The target is a bacterial protein containing a PD(D/E)XK endonuclease domain. Its site consists mostly of strands and their adjoining loops, with a small contribution from a helix. The binder was a 91-residue minibinder. All structures and binding outcomes here were computed, and none came from an assay.

Target sequence: MKLDGQIVGNAGLYFTCYQLSLLGWNVMPTARNARGIDVVAYSGDGKKYIGVQVKALSKRAPVPLGKTLDKVMGDFWVIVNKVSIDPTAFILTPDKVRQLAHRGEKEGRVSFWLQPNAYDVDEFRGAWSRIGRGDSGS

Starting binder: MSREQRELRRAARRLLRAVREVAEEQGADEVEDVLDDLEELEAEARGAGAGRREIRFLERAARAFFSDFPGVEEAFRRESRRFLRAIRRLR

In silico complex, binder last:
Amino acid sequence: MKLDGQIVGNAGLYFTCYQLSLLGWNVMPTARNARGIDVVAYSGDGKKYIGVQVKALSKRAPVPLGKTLDKVMGDFWVIVNKVSIDPTAFILTPDKVRQLAHRGEKEGRVSFWLQPNAYDVDEFRGAWSRIGRGDSGS
Amino acid sequence: MSREQRELRRAARRLLRAVREVAEEQGADEVEDVLDDLEELEAEARGAGAGRREIRFLERAARAFFSDFPGVEEAFRRESRRFLRAIRRLR
């Protein structure tokens, strides 16, 4: 059964929030009509805040990044694919996304895509520990 | 309708479906223009006869699409190559 794209987005967001909560973060999803940071999380002692962008997909598929990389932001960048059947997360940083983005160019036109063969690798797969814990004072 | 024309229609539909699914999931301002133009291209492929002028027009339209939206051909490589190959087989 195919889920609506907004629901896929919600599921990926909630999956990310669940995982961050298990790491001890206080988790605050942002307004749903905002672009950019999807989750703000802060540590138990209140001294550390992180911003996370979340991209949710029902399948293993490319992620469009737009005509520039300026919207790639935050402290962490999370892709959750296969959201409705076997949710699999890939934890990157904005710097790594910018590094791995495939740049298409023809006749002065430019677009950027993050392709599955760049993000669906062991380094990022399930790598929630890269975000650290919210309850350790890190 | 020939086997080659049926394959052209299937290849165009597969490319459109693949792109549409990503667009719907990503909240798709960045791909909305891609979808609009690709929906037109799919409709042209569906309506194309086997005549040489019609196939040349379709080939130019497909190449213009990939030129207008660089990166789509590589991002959806299998679907794009299948579609372009199907056009060439009718050329």
């Amino acid at each position: 059964m195919k889920l609506d794209g907004q629901i896929v987005g919600n599921a990926g967001l909630y999956f990310t929030c669940y995982q961050l909560s298990l790491l001890g973060w206080n988790v605050m999803p942002t307004a749903r009509n905002a672009r950019g940071i999807d989750v703000v999380a802060y540590s138990g002692d209140g001294k550390k805040y992180i911003g996370v962008q979340v991209k949710a997909l029902s399948k293993r598929a490319p992620v469009p990044l737009g005509k520039t990389l300026d919207k790639v932001m935050g402290d962490f960048w999370v892709i959750v694919n296969k959201v409705s059947i076997d949710p699999t997360a890939f934890i990157l940083t904005p710097d790594k996304v910018r590094q791995l983005a495939h740049r298409g160019e023809k006749e002065g036109r430019v677009s950027f895509w993050l392709q599955p063969n760049a993000y669906d690798v062991d380094e990022f797969r399930g790598a929630w520990s890269r975000i650290g814990r919210g309850d350790s004072g890190s | 309708m020939s086997r080659e024309q049926r394959e052209l229609r299937r290849a165009a539909r597969r490319l459109l479906r693949a792109v549409r699914e990503v667009a719907e999931e990503q909240g798709a301002d960045e791909v909305e223009d891609v979808l609009d133009d690709l929906e037109e291209l799919e409709a042209e492929a569906r309506g194309a006869g086997a005549g040489r002028r019609e196939i040349r027009f379709l080939e130019r339209a497909a190449r213009a699409f990939f030129s207008d939206f660089p990166g789509v051909e590589e991002a959806f490589r299998r679907e794009s190559r299948r579609f372009l190959r199907a056009i060439r087989r009718l050329r």

At the start, the binder's first two helices met the target around L57, S58 and P64, while the loop after its third helix lay along target H102 to W113. Mutated positions below always belong to the binder.

## Step 1: E74Q and F76L

Loop residue E74 rested against target H102, and F76 against target P62 and W113. The E74Q/F76L variant was a drop, predicted to bind far worse than the start. No reliable pose emerged. Losing an aromatic ring beside proline and tryptophan may have hurt, though neither mutation was tested alone.

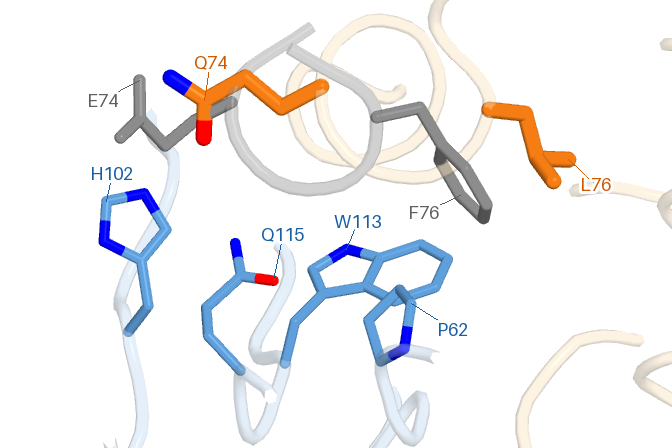
E74Q and F76L near target P62, H102, W113 and Q115, with old side chains gray, new ones orange and target residues blue. These views use one predicted model apiece and draw its polar contacts as dashes; the description keeps to bonds found in a majority of the models.

## Step 2: S67N and P70N

S67, in helix 3, touched target K106. Loop residue P70 lay on target G104, E105, R109 and V110, with a backbone hydrogen bond to S111. The predicted verdict on S67N/P70N was strongly detrimental. The binder could not be placed with confidence, perhaps because proline's rigid ring had shaped the loop.

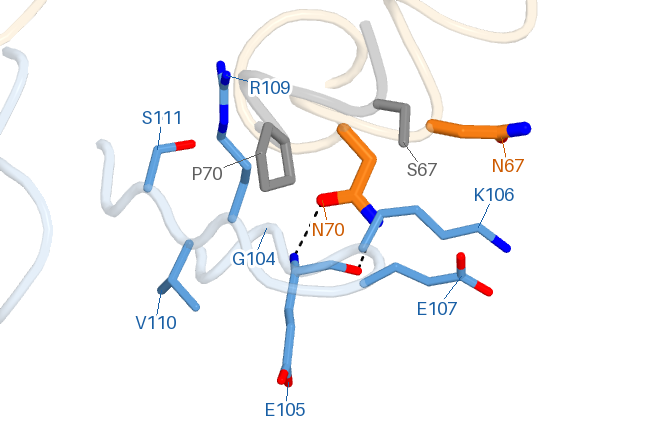
S67N and P70N near target G104, E105, K106, R109 and S111.

## Step 3: V31L and E74N

V31, in helix 2, sat on target P64 and W113, and E74 on target H102. Relative to the start, V31L/E74N was predicted to bind far better, and it became the best design so far.

L31 kept both partners, and N74 added a hydrogen bond to target H102. Binder D68 also gained a backbone hydrogen bond to target R109, and P70 reached target K106. Leucine may have filled the hydrophobic patch more fully while the short amide suited histidine, but their contributions could not be separated.

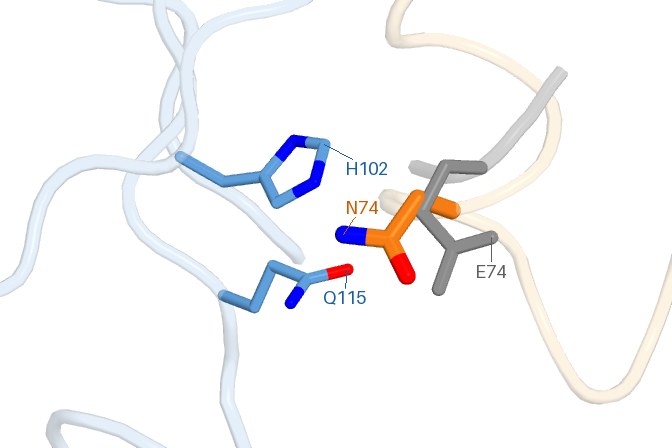
E74N beside target H102 and Q115.

## Step 4: V22D and E30Q

V22, in helix 1, packed against target P64, while E30, in helix 2, only grazed target P64 and G66. V22D/E30Q was likely a major setback against the best design so far. The binder took a different pose, with D22 making no lasting contact and Q30 lying on target Q115 and N117. A carboxylate was probably a poor partner for the nonpolar proline ring.

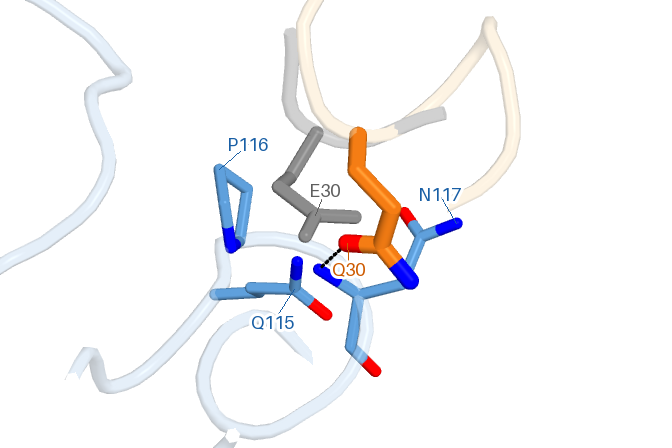
E30Q near target Q115, P116 and N117, with the old binder laid onto the new pose.

## Step 5: F69M and P70M

Loop residue F69 had no stable contact, whereas P70 covered target G104, E105, K106 and R109 and bonded to S111 through its backbone. The F69M/P70M variant was discarded, with much weaker predicted binding.

M69 brushed target K106. M70 touched target R109 and S111 and made backbone hydrogen bonds to S111 and W113, but left G104 to K106. Binder S67 and D68 each lost a hydrogen bond, and L31 left target P64, suggesting that a more flexible loop had disturbed the wider fit.

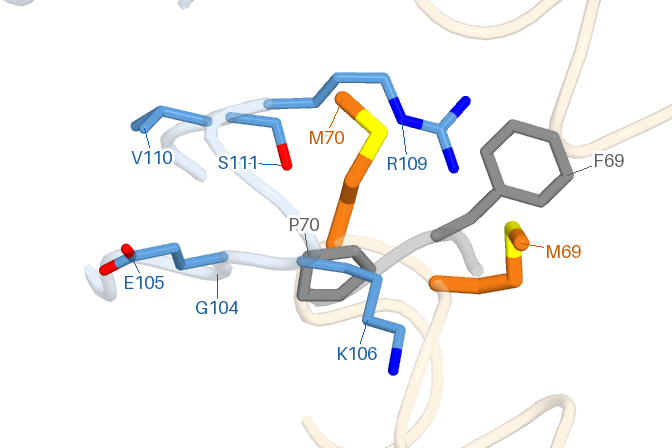
F69M and P70M near target G104, E105, K106, R109 and S111.

## Step 6: V22L and P70S

V22 rested on target P64, and P70 on the target stretch around K106. The computed verdict on V22L/P70S was highly unfavorable. The pose shifted: L22 moved to target P62, S70 hydrogen-bonded to target H102, and binder E21 lost its hydrogen bond to target S58. One new polar bond apparently could not replace the packing of valine and proline.

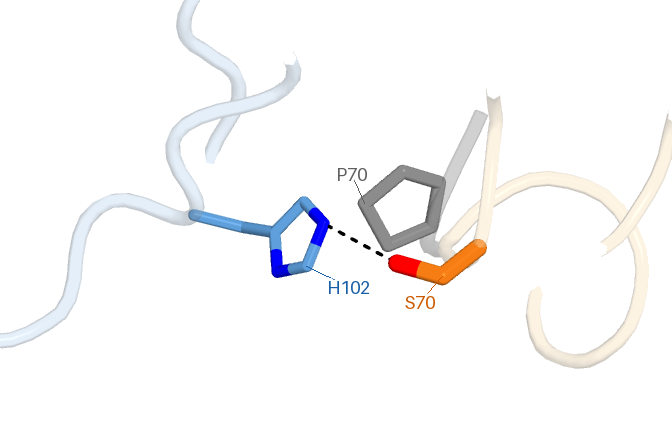
P70S beside target H102, with the old binder laid onto the new pose.

## Step 7: E21D and E73G

E21, in helix 1, hydrogen-bonded to target S58 and formed a salt bridge with K59. Loop residue E73 had no persistent partner. Relative to the best design so far, E21D/E73G was predicted to bind better, and both mutations were carried forward.

D21 formed a salt bridge with target K2 instead, and G73 made no steady contact. Glycine may have eased the loop's turn, but the contacts did not clearly explain the gain.

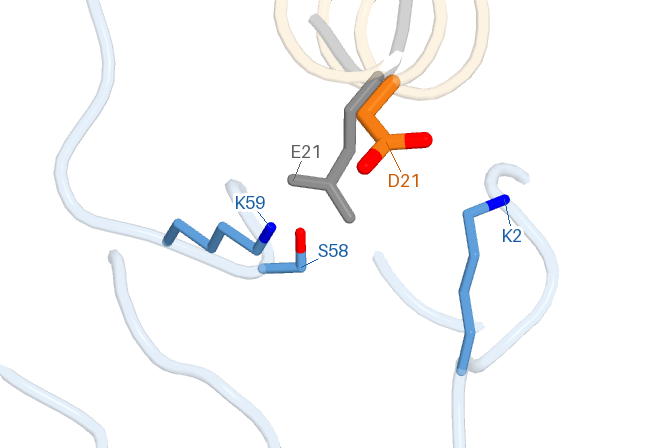
E21D among target K2, S58 and K59.

## Step 8: E25A and R77M

E25, in helix 1, packed on target V8, L57 and S58 and hydrogen-bonded to both the backbone and side chain of S58. R77, in helix 4, had no regular target contact. E25A/R77M was likely a severe setback. No dependable pose was found, plausibly because alanine offered neither glutamate's reach nor its hydrogen-bond acceptors.

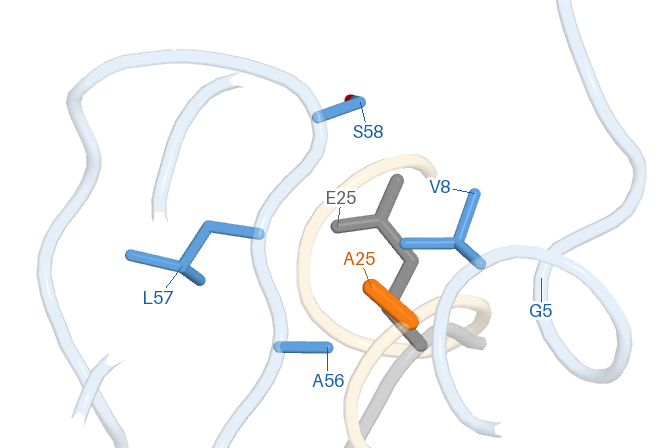
E25A near target V8, A56, L57 and S58.

## Step 9: A28W and A75V

Both alanines lay in loops, A28 skimming target P64 and A75 nestling against target P62 and W113. The A28W/A75V variant was dropped, predicted to bind much worse. Its placement was uncertain, and either larger side chain could have crowded the interface.

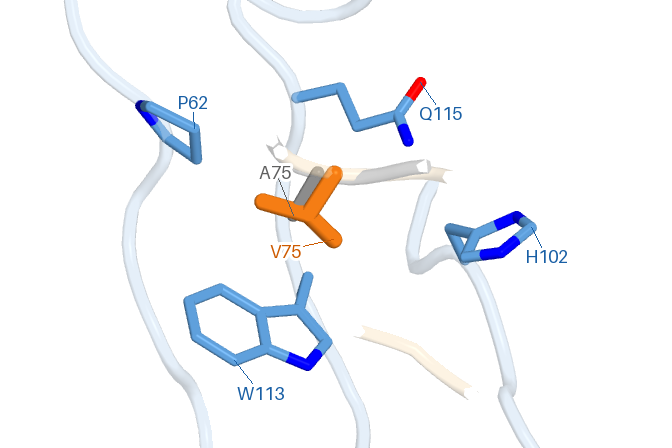
A75V near target P62, H102, W113 and Q115.

## Step 10: E25W and F69D

E25 held target S58 by hydrogen bonds and touched V8 and L57, while F69 now grazed target R109. E25W/F69D was computed to be very detrimental.

In a shifted pose, W25 covered target V8, L57, S58 and K59 without those hydrogen bonds, and D69 found no steady partner. Binder N74 also lost a hydrogen bond to target Q115. Together with step 8, this suggested that position 25 needed polar pairing as well as packing.

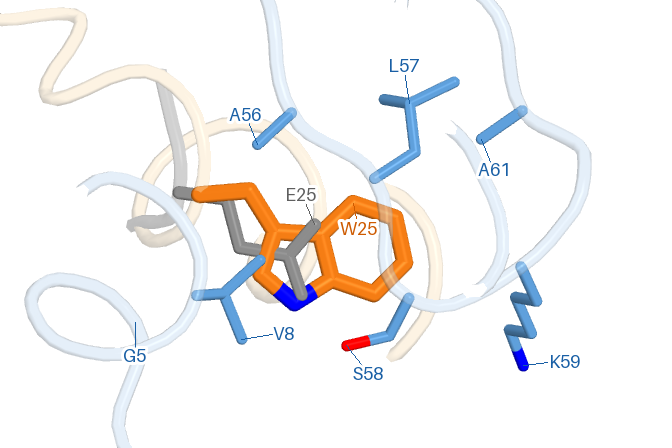
E25W near target V8, L57, S58 and K59.

## Step 11: L31Q and P70V

L31 lay against target P64 and W113, and P70 against target G104 to K106 and R109. Compared with the best design so far, L31Q/P70V was expected to bind far worse. No convincing pose formed. Glutamine brought a polar group to a hydrophobic patch and valine lacked proline's backbone constraint, so either could have been responsible.

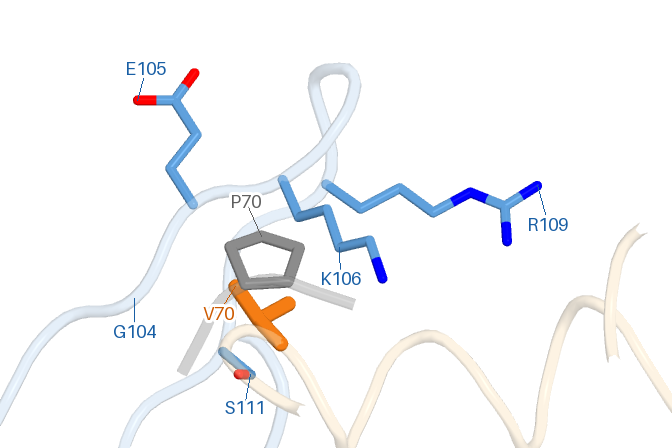
P70V near target G104, E105, K106, R109 and S111.

## Step 12: D21N and D29F

D21 formed a salt bridge with target K2, and D29, in helix 2, lightly touched target R35. D21N/D29F was likely a large step backward. N21 kept a hydrogen bond to target K2, while F29 had no stable contact. Removing two acids near basic target residues may have mattered, as may leaving an aromatic ring without a target partner.

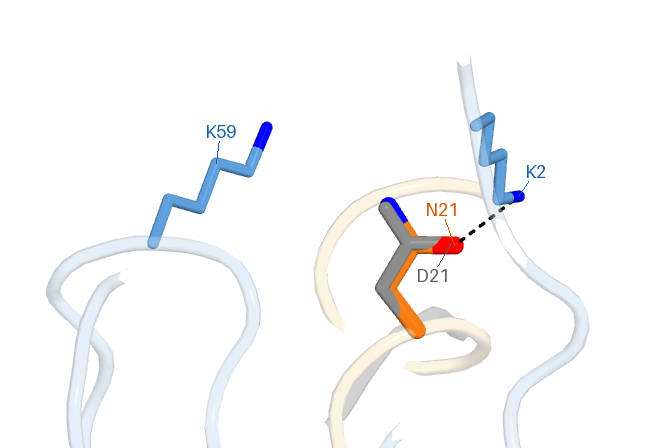
D21N near target K2 and K59.

## Step 13: V22I and G71M

V22 touched target P64, and loop residue G71 just brushed target G104, S111 and W113. The V22I/G71M variant was set aside, predicted to bind far worse.

I22 reached target A61 and P64, and M71 lay on target G104 and W113. However, binder L31 left target P64, P70 left target G104, and D68 lost its backbone bond to target R109. The added bulk seemed to displace existing contacts.

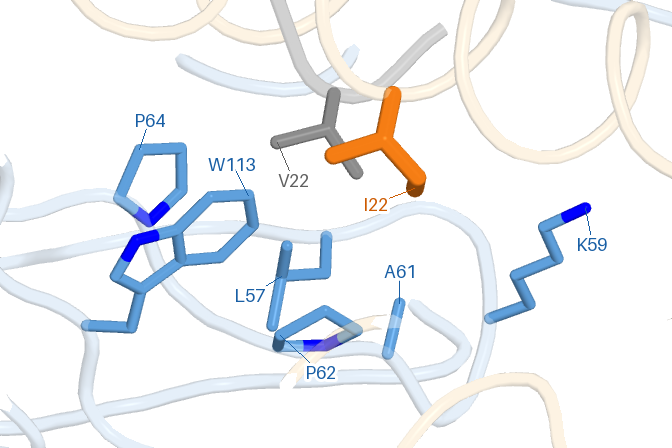
V22I near target A61, P62, P64 and W113.

## Step 14: D21H and E24V

D21 and E24, both in helix 1, each formed a salt bridge with target K2. The predicted verdict on D21H/E24V was beneficial, making it the best design so far.

H21 hydrogen-bonded to target S58 and packed on K59, while V24 made no lasting contact. Binder V22 gained target P62, and binder Q26 traded its backbone partner from target A56 to P62 and picked up V63. The K2 salt bridges were apparently dispensable, perhaps because helix 1 now sat better against the target's S58 loop.

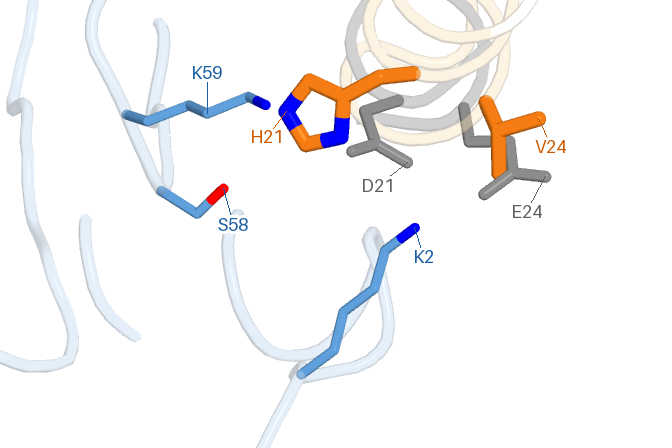
D21H and E24V near target K2, S58 and K59.

## Step 15: V22L and N74Y

V22 lay on target P62 and P64. N74 packed against and hydrogen-bonded to target H102, with a backbone bond to Q115. Relative to the best design so far, V22L/N74Y was predicted to bind much worse.

L22 added target W113. Y74 touched target H102 and Q115 and bonded to Q115, but lost the H102 hydrogen bond. Binder Q26 returned to target A56 and P64, and S67 lost a backbone bond to target R109. Larger side chains may again have unsettled a close fit.

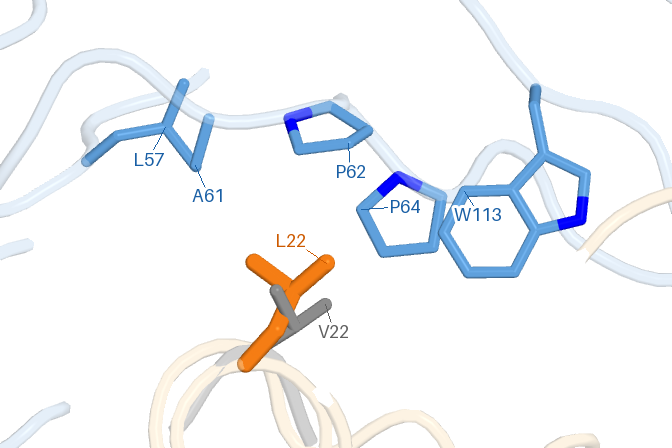
V22L near target L57, P62, P64 and W113.

## Step 16: Q26N and A75M

Q26, at the end of helix 1, touched target L57 and V63 and hydrogen-bonded to the P62 backbone. A75 sat against target P62 and W113. Q26N/A75M was likely a substantial setback. No trustworthy pose resulted; asparagine may have been too short, or methionine too large.

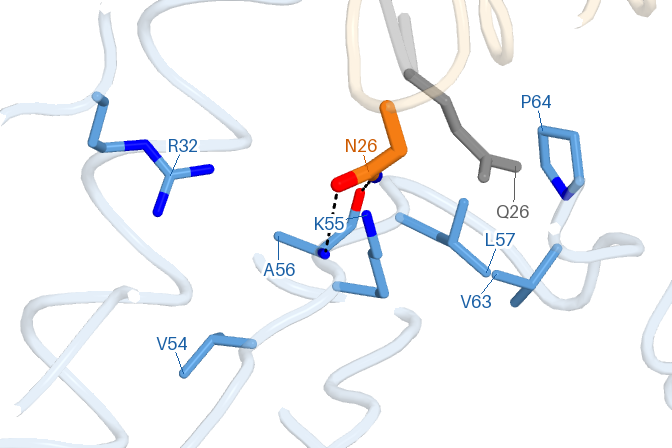
Q26N near target A56, L57, V63 and P64.

## The final design and what the target wants

The best design came from step 14 and carried E21H, E24V, V31L, E73G and E74N. It was predicted to bind far better than the start, with a confidently modelled interface.

Final binder: MSREQRELRRAARRLLRAVRHVAVEQGADELEDVLDDLEELEAEARGAGAGRREIRFLERAARAFFSDFPGVGNAFRRESRRFLRAIRRLR

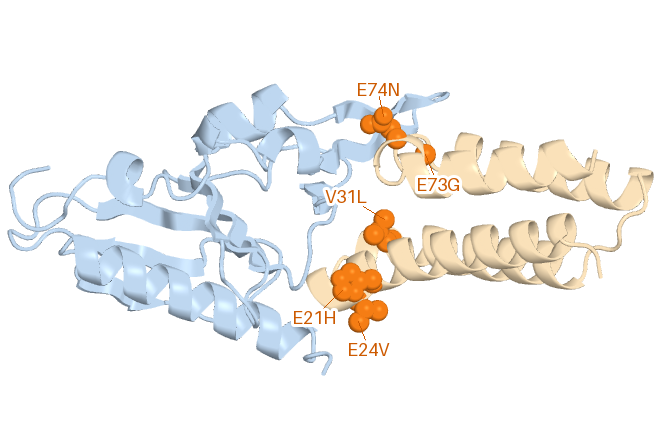
The final complex, with the target pale blue, the binder pale orange and side chains that differ from the start as orange spheres.

Mutations always came in pairs, so preferences at single positions remain inferences. The predictions favored closely fitted nonpolar side chains on target P62, P64 and W113: valine at binder position 22, leucine at 31, alanine at 75 and phenylalanine at 76. Along target L57 to V63, they favored hydrogen-bonding partners with enough reach, namely binder H21, E25 and Q26.

In the binder loop, they favored a rigid P70 against target G104 to K106, a small G71 bonding through its backbone to target S111, and a short amide at 74 for target H102. Binder S67 and D68 supplied polar partners for target K106 and R109.

The predictions argued against replacing P70 or E25, putting polar groups at 22 or 31, and adding bulk at 22, 71, 74 or 75. New contacts tended not to help when established packing and hydrogen bonds around target P64 and R109 were lost.